# Reading a Designed Binder for a Shewanella GNAT Family N-Acetyltransferase

Target sequence: MKTQLATDRLSIAIMTLDDADLLYALDQNPDVMKYINGGKPTSKSDIEHISIPRLASYLTPSKGWGFWKVFEKRELDTVDRRDNFVGWILIRPMGFFSETPEFNNLEIGWRFKQSAWGKGYATESAKAVIKLLVEEQPIIERFTAIADKDNLGSIKIMKKIGMEFICQQFHSDVNGKTEVVIYSLKVNH
Starting binder: MSLAEKWEEFLPWYEREQEALARRYREGGRDELGRPPPVSSEAFQPDPEALEAAFRYYLKKVLAK

Modelled complex:
Amino acid sequence: MKTQLATDRLSIAIMTLDDADLLYALDQNPDVMKYINGGKPTSKSDIEHISIPRLASYLTPSKGWGFWKVFEKRELDTVDRRDNFVGWILIRPMGFFSETPEFNNLEIGWRFKQSAWGKGYATESAKAVIKLLVEEQPIIERFTAIADKDNLGSIKIMKKIGMEFICQQFHSDVNGKTEVVIYSLKVNH
Amino acid sequence: MSLAEKWEEFLPWYEREQEALARRYREGGRDELGRPPPVSSEAFQPDPEALEAAFRYYLKKVLAK
């Protein structure tokens, strides 16, 4: 399957494990990390010892599973410039690390630099990645997105790409209970 | 060192990294989307393509140090 695509304003390609500097650069802004870990910047050690090993467990370019890195197009610059990097789209099967992974139901997520907010880039890139995946893989029946109930920006993106609300539920961890919302997009082939 | 010998060194390194990651998640770590991940199954096996990408990373970033 194709591992890169373009929209009118964006160049999009699946990351390799060599793209660690892009992951690091994105995660330095506390406002970007607010609903991820309470605003804590990601260290280079965290990238090396958490993010890279995690991605190395599911990165599958032939199936489009991984991070899709998103770059602004410019007349003189292309995908190869780090200063044009604006964010990523994550794709992987729902429940991939569980006893019952769902290979026909892909989890979709996103994270964008604060400087890129309010330009419709997450919506534009998510729609483009979804379209490519659906066109190339008949097995895909739906996409699922999950966010903190208070993450109104992410929920707005879910609605803009045509997802429908499924439910709201509690997730518990060592830091207490968090309420999340679940949205789904049913694919028509 | 041959590519086969490097692969044989890589596999234990990969397993140690995955085990360390699983421990961090069980202790309250959060995944890429800010949620505690499910506990990994003992039956979990990476896709061969993911394992190959990890090996290329190992050759470039770990052995080259």
């Amino acid at each position: 399957m194709k591992t890169q695509l373009a929209t009118d304003r964006l160049s999009i390609a699946i990351m390799t494990l060599d793209d660690a500097d892009l992951l690091y650069a994105l995660d330095q802004n506390p406002d970007v990390m607010k609903y991820i870990n309470g605003g804590k910047p990601t260290s280079k050690s965290d990238i090396e010892h958490i993010s890279i090993p995690r991605l190395a467990s599911y990165l599958t370019p032939s199936k489009g599973w991984g991070f899709w890195k998103v770059f602004e197009k410019r007349e003189l610059d292309t995908v190869d410039r780090r200063d044009n990097f604006v964010g990523w789209i994550l794709i992987r099967p729902m429940g991939f690390f569980s006893e019952t992974p769902e290979f026909n139901n892909l989890e979709i997520g996103w994270r964008f630099k604060q400087s890129a907010w309010g330009k419709g880039y997450a919506t534009e890139s998510a729609k483009a990645v979804i379209k490519l995946l659906v066109e190339e893989q008949p097995i895909i029946e739906r996409f699922t997105a999950i966010a903190d109930k208070d993450n109104l920006g992410s929920i707005k993106i879910m609605k803009k790409i045509g997802m429908e609300f499924i439910c709201q539920q509690f997730h518990s961890d060592v830091n207490g209970k968090t309420e999340v919302v679940i949205y789904s997009l049913k694919v028509n082939h | 060192m041959s590519l086969a010998e490097k692969w044989e060194e890589f596999l234990p390194w990969y397993e140690r990294e995955q085990e360390a990651l699983a421990r961090r998640y069980r202790e309250g770590g959060r995944d890429e989307l800010g949620r505690p991940p499910p506990v990994s199954s003992e039956a979990f096996q990476p896709d061969p393509e993911a394992l190959e990408a990890a090996f290329r990373y190992y050759l470039k970033k770990v052995l080259a140090k």

The target is a GNAT family N-acetyltransferase, an enzyme that moves an acetyl group from acetyl-CoA to a substrate. The binder is a 65-residue miniprotein: two helices joined by a long loop. Structures and outcomes alike are computed, not measured; a model judges each change from the interface it predicts.

The site on the target mixes several chemistries. One helix offers Ile50, Pro53, Arg54 and Ala56, and the loop after it runs through Leu59, Thr60, Pro61 and Ser62. Beside them, strands form a pocket with greasy Trp88 and Leu90, acidic Glu107, and basic Arg92 and Arg111. Asp18 and Asp173 add negative charge towards the edges.

In each paragraph below, a variant is compared with the parent, the best design so far. The parent is at first the starting binder, and it changes only when a variant is predicted to bind better.

1. The first variant carries G28A. Gly28 sits in the binder's loop just after helix 1, where it makes only slight contact with target Val174. If this mutation went into the binder, would the complex be more or less stable? Result: less stable, by a wide margin, in the model's prediction. The parent stays. The model finds no dependable docking for the variant, so there are no new contacts to read. Glycine allows backbone shapes that alanine resists, which may be what the loop needs here.

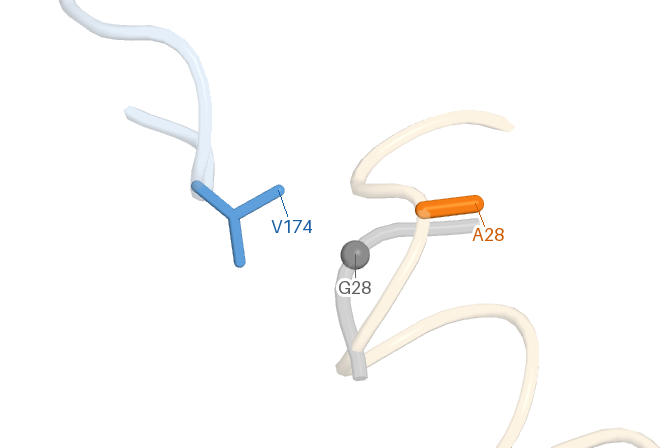
G28A, with the old side chain in gray, the new one in orange and target Val174 in blue. Throughout, dashed lines are the polar contacts of just the one model drawn; a bond that most other predictions lack is treated as absent in the text.

2. The next variant pairs Y25D with E49H. On helix 1, Tyr25 lies against target Arg54. At the start of helix 2, Glu49 touches target Thr60 and Pro61 and hydrogen-bonds to Ser62, both side chain and backbone. Should this pair go into the affinity-maturation round? Result: no; it seems to undermine binding badly, by prediction. The parent stays. Again the docking is unreliable. The pair removes an aromatic surface and an acid together, and either loss could matter; the trial cannot separate them.

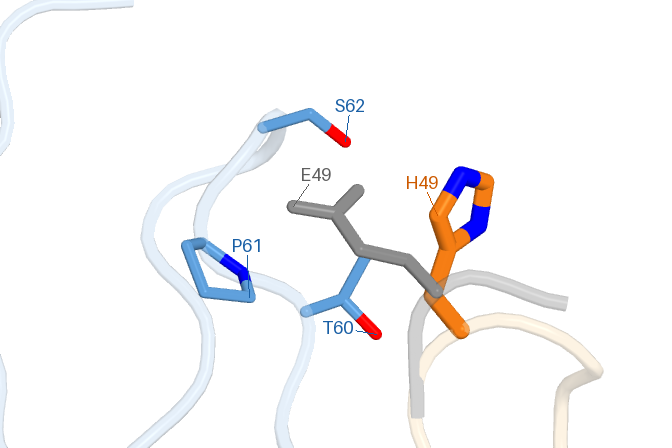
E49H beside target Thr60, Pro61 and Ser62.

3. This variant combines E49D with A50Y. Glu49 holds the Ser62 contacts just described, and its neighbour Ala50 shares a backbone-to-backbone hydrogen bond with target Leu59. How would you describe the impact of the two mutations on binding? Result: strongly negative, most likely. The parent stays, and no trustworthy interface is predicted. Tyrosine is far bulkier than alanine and may not fit where the two backbones run so close, though the shortened acid could also contribute.

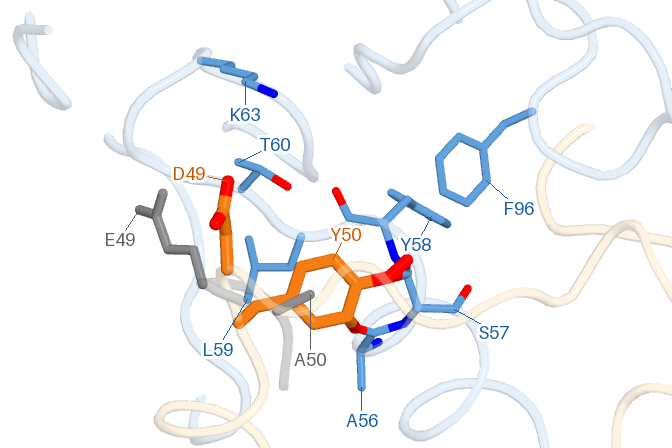
E49D and A50Y near target Leu59, Thr60 and Lys63.

4. Here L33E comes with K65H. Leu33, in the loop, nestles among target Trp88, Leu90, Glu107 and Gly109. Lys65, at the binder's tail, pairs with the binder's own Glu48 and not with the target. Would the complex be more or less stable? Result: much less stable, as modelled. The parent stays, and the docking is lost. A plausible reason is that L33E puts negative charge into a greasy pocket, next to the target's own acidic Glu107. K65H is untested alone.

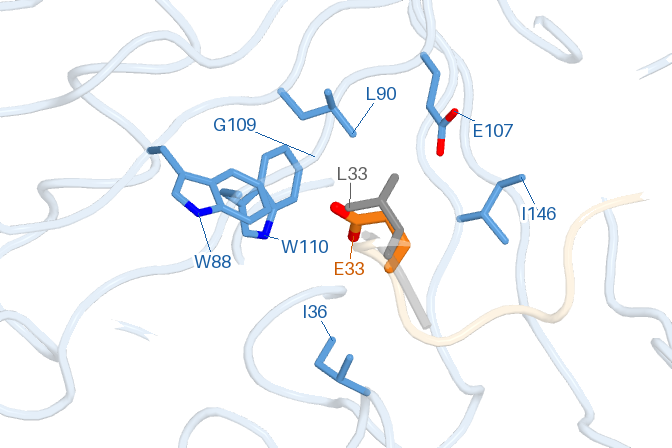
L33E in the pocket lined by target Trp88, Leu90, Glu107 and Gly109.

5. This variant joins Y14L and A53L. Tyr14, on helix 1, rests on target Ala56. Ala53, on helix 2, only grazes target Leu17 and Leu59. Should these mutations go into the affinity-maturation round? Result: no; the prediction is weaker binding. The parent stays. Leu53 does settle against target Leu59 and Pro61, but Leu14 finds no steady partner, and Gln18 on helix 1 loses its hydrogen bond to the backbone of target Pro53. The new greasy contact perhaps does not repay what helix 1 gives up.

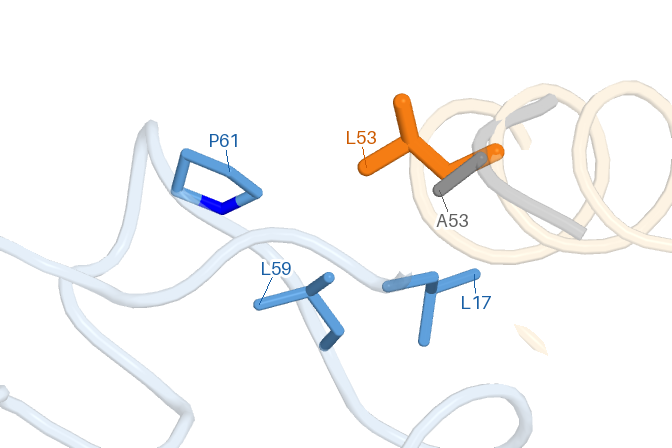
A53L beside target Leu17, Leu59 and Pro61.

6. Next come P37D and P46Y, both in the loop. Pro37 lightly meets target Arg54, and Pro46 does the same with target Ser57. How would you describe their joint impact on binding? Result: negative, most likely. The parent stays. Asp37 forms a salt bridge with target Arg54, but the binder's Asp31 loses its own bridge to that arginine, while Tyr46 gains little. The new charge pair may simply replace an old one.

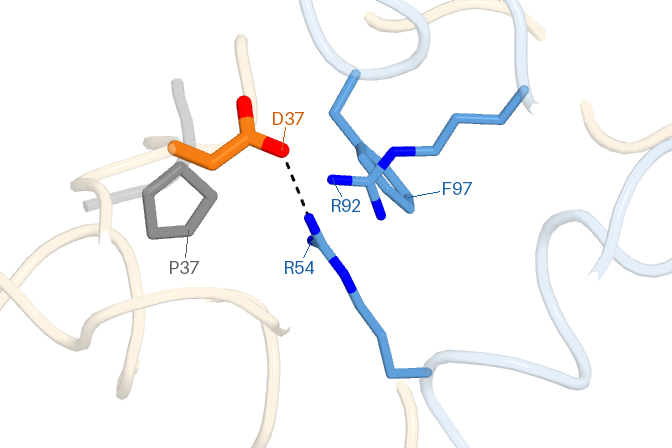
P37D near target Arg54, Arg92 and Phe97.

7. A54M is tried alone. Ala54, on helix 2, makes slight contact with target Leu17 and Ala56. Would the complex be more or less stable with methionine there? Result: less stable, by a large predicted margin. The parent stays. Met54 actually reaches more of the target, touching Leu17, Pro53 and Ala56. Yet neighbouring Ala50 loses its backbone hydrogen bond with target Leu59, so the longer side chain may be pushing helix 2 out of place.

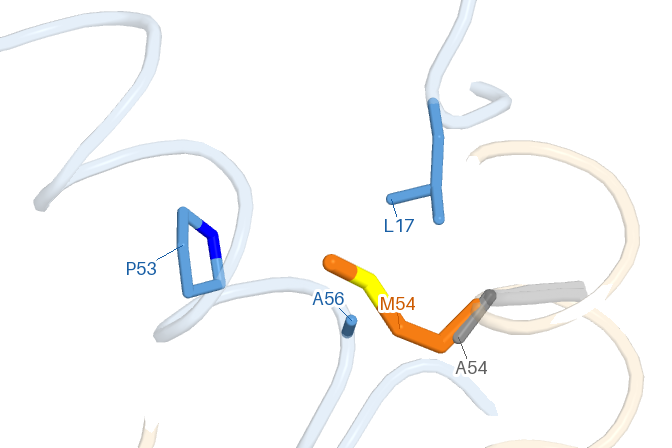
A54M against target Leu17, Pro53 and Ala56.

8. This variant pairs E32K with K61E. Glu32, in the loop, forms salt bridges with target Arg54 and Arg92, touches Tyr58 and Phe67, and hydrogen-bonds through its backbone to Arg111. Lys61, on helix 2, passes near target Asp18. Should this pair go into the affinity-maturation round? Result: no; it seems to undermine binding severely, by prediction. The parent stays, with no reliable docking for the variant. Both mutations place a charge near target residues of the same sign, so repulsion is a likely cause, whichever position matters more.

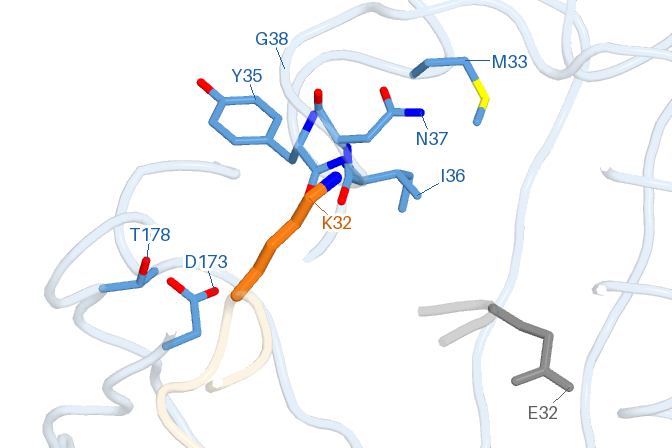
E32K laid onto the earlier design's pose, near target Tyr35, Ile36 and Asp173.

9. E32A takes the same Glu32, with the same contacts, and removes its charge without reversing it. How would you describe the impact on binding? Result: strongly negative, most likely. The parent stays, and the docking is again unreliable. With no second mutation to share the blame, the change at position 32 accounts for the drop. Alanine cannot pair with the target's arginines, which probably explains much of it.

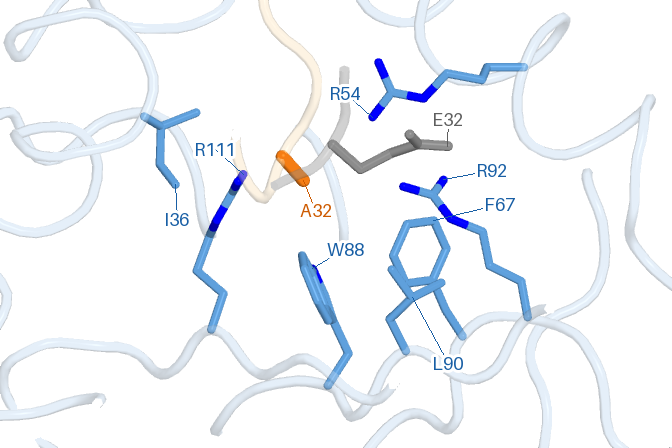
E32A among target Arg54, Phe67, Arg92 and Arg111.

10. This variant joins R24Y and A53Q. Arg24, on helix 1, hydrogen-bonds to the backbone of target His49 and lies along His49 and Ile50. Ala53 is the helix 2 residue that grazes Leu17 and Leu59. Would the complex be more or less stable? Result: more stable, as predicted. Both mutations carry forward into a new parent. Tyr24 keeps to target Ile50, Gln53 reaches Leu59 and Pro61, and the binder's Tyr25 gains a hydrogen bond to target Arg54. Larger contact surfaces may help, but the trial does not show which mutation matters.

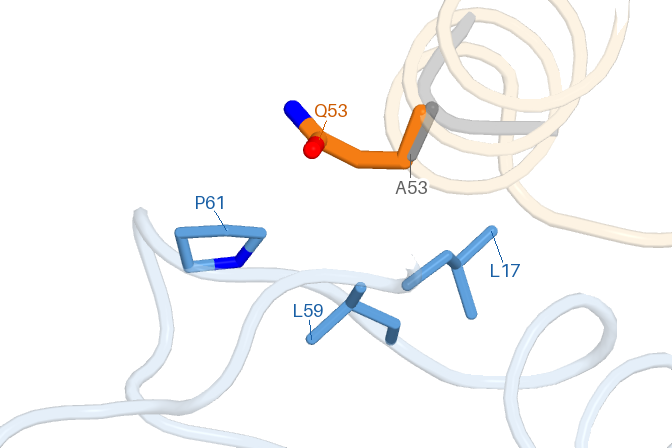
A53Q beside target Leu17, Leu59 and Pro61.

11. K60R is tried alone on the new parent. Lys60, near the end of helix 2, forms a salt bridge with target Asp18. Should it go into the affinity-maturation round? Result: optional; predicted binding seems unaffected. The parent keeps its lysine. Arg60 makes the same salt bridge, and since both side chains are long and positive, the swap probably preserves what counts.

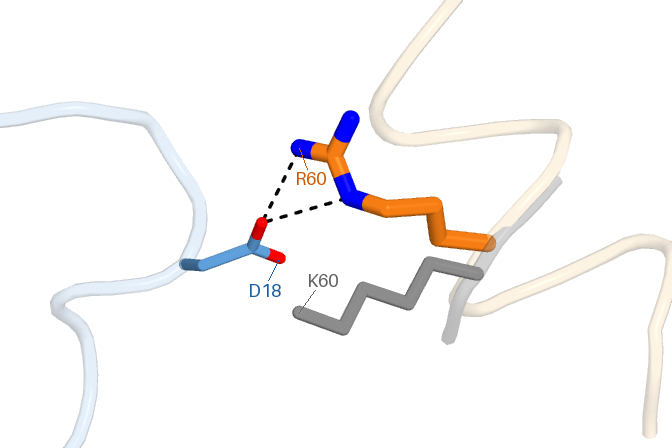
K60R facing target Asp18.

12. This variant combines G34I with Q53S. Gly34, in the loop, lightly meets target Tyr35 and Ile36, while Gln53 rests on target Leu59 and Pro61. How would you describe the impact on binding? Result: strongly negative, most likely. The parent stays. Ile34 finds greasy company in target Ile146, His171 and Val180, but the binder's Arg30 loses its salt bridge to target Asp173, and Asp31 loses those to Arg54 and Arg92. The bulk of isoleucine may shift the loop away from these charge pairs, though Q53S could contribute.

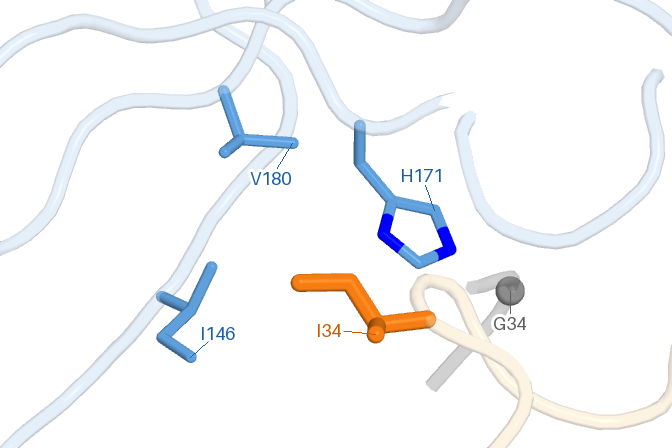
G34I near target Ile146, His171 and Val180, with the old binder laid onto the new pose.

13. L21I is a subtle change. Leu21, on helix 1, lies against target Ile50, Pro53 and Arg54. Would the complex be more or less stable with isoleucine? Result: less stable, and by a large margin, in the model's view. The parent stays. Ile21 touches the same target residues, and the only recorded loss is between Gln53 and target Pro61. The contacts do not explain so large a drop. Isoleucine's different branching may fit poorly, but that is a guess.

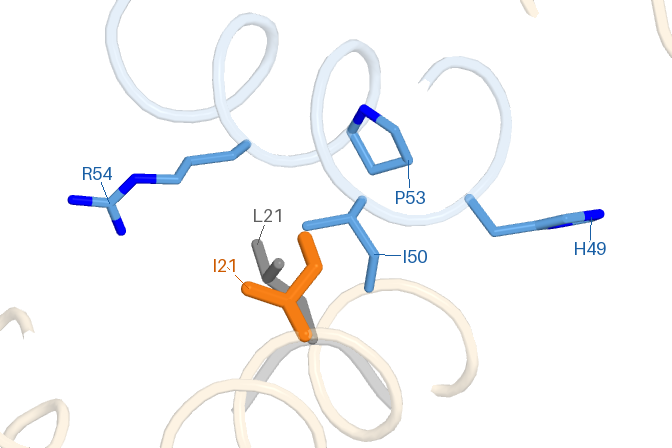
L21I against target His49, Ile50, Pro53 and Arg54.

14. E32D returns to the loop acid that bridges target Arg54 and Arg92, touches Tyr58 and Phe67, and bonds through its backbone to Arg111. Aspartate keeps the charge on a shorter side chain. Should it go into the affinity-maturation round? Result: yes; it seems to boost binding, by prediction. E32D joins R24Y and A53Q in the new parent. Asp32 keeps Arg54, Phe67 and the backbone bond to Arg111, but gives up Arg92 and Tyr58. Elsewhere, Tyr14 gains a hydrogen bond to the backbone of target Ala56, and Leu21 shifts towards Phe97. The shorter acid perhaps lets the rest of the binder settle better.

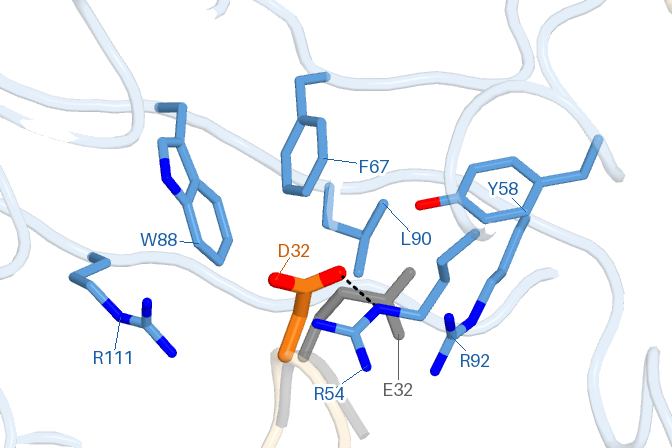
E32D among target Arg54, Tyr58, Phe67, Arg92 and Arg111.

15. This variant pairs P36K with K60R. Pro36, in the loop, rests on target Asp173, and Lys60 still bridges target Asp18. How would you describe the impact on binding? Result: negative, most likely. The parent stays. Lys36 touches Asp173 but forms no recorded salt bridge with it, Arg60 keeps its bridge to Asp18, and the binder's Asp31 loses its bridge to target Arg54. K60R was neutral alone on an earlier parent, so suspicion falls on P36K, without proof.

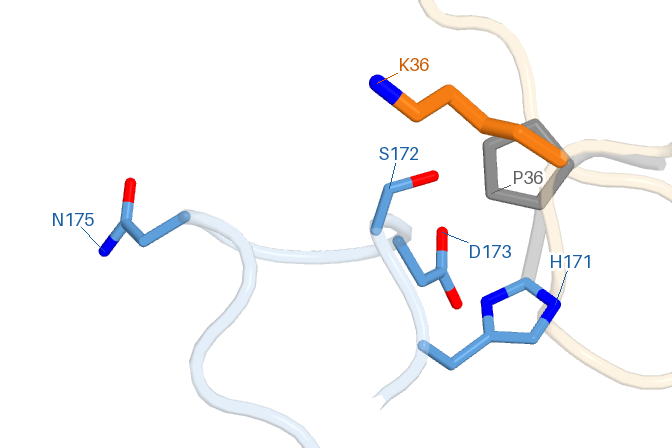
P36K near target His171, Asp173 and Asn175.

The best design overall is therefore the parent carrying R24Y, A53Q and E32D, predicted to bind far better than the starting binder.

Final binder: MSLAEKWEEFLPWYEREQEALARYYREGGRDDLGRPPPVSSEAFQPDPEALEQAFRYYLKKVLAK

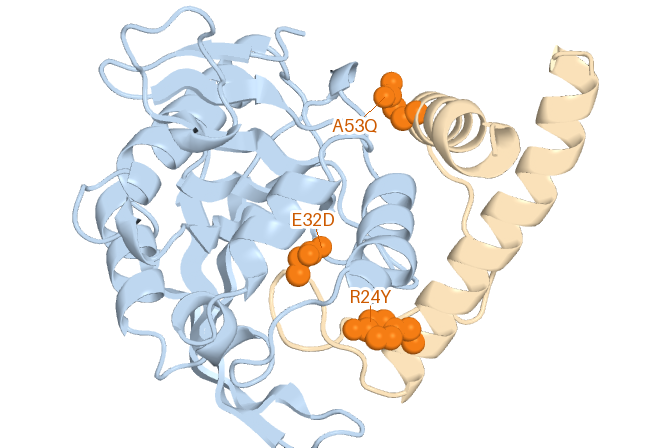
The whole final complex, target in pale blue and binder in pale orange, with the side chains that differ from the start as orange spheres.

What does this target want from a binder? The predictions favor, above all, a short acid at position 32, facing target Arg54: aspartate does better than glutamate, and alanine alone is very costly. Beside it, Leu33 fills the pocket around Trp88 and Leu90, where a greasy side chain looks right and an acid looks wrong, though the acid was tried only with a second mutation.

On helix 1, position 21 favors leucine over even its close relative isoleucine. Tyr14 and Tyr25 appear useful as aromatics that can also hydrogen-bond, but each was replaced only alongside another change. Tyr24 belongs to a winning pair with Gln53, and their separate shares are unknown.

On helix 2, Glu49 suits target Ser62, though neither of its replacements was tested alone. Position 54 should stay small, as methionine shows, and position 50 probably should too. Position 60 needs a long positive side chain for target Asp18; lysine and arginine serve about equally.

In the loop, keep glycine at 28, and probably at 34. Avoid reversing charges opposite the target's arginines, adding bulk where the chains run close, or counting a new contact as a gain before checking what it displaces.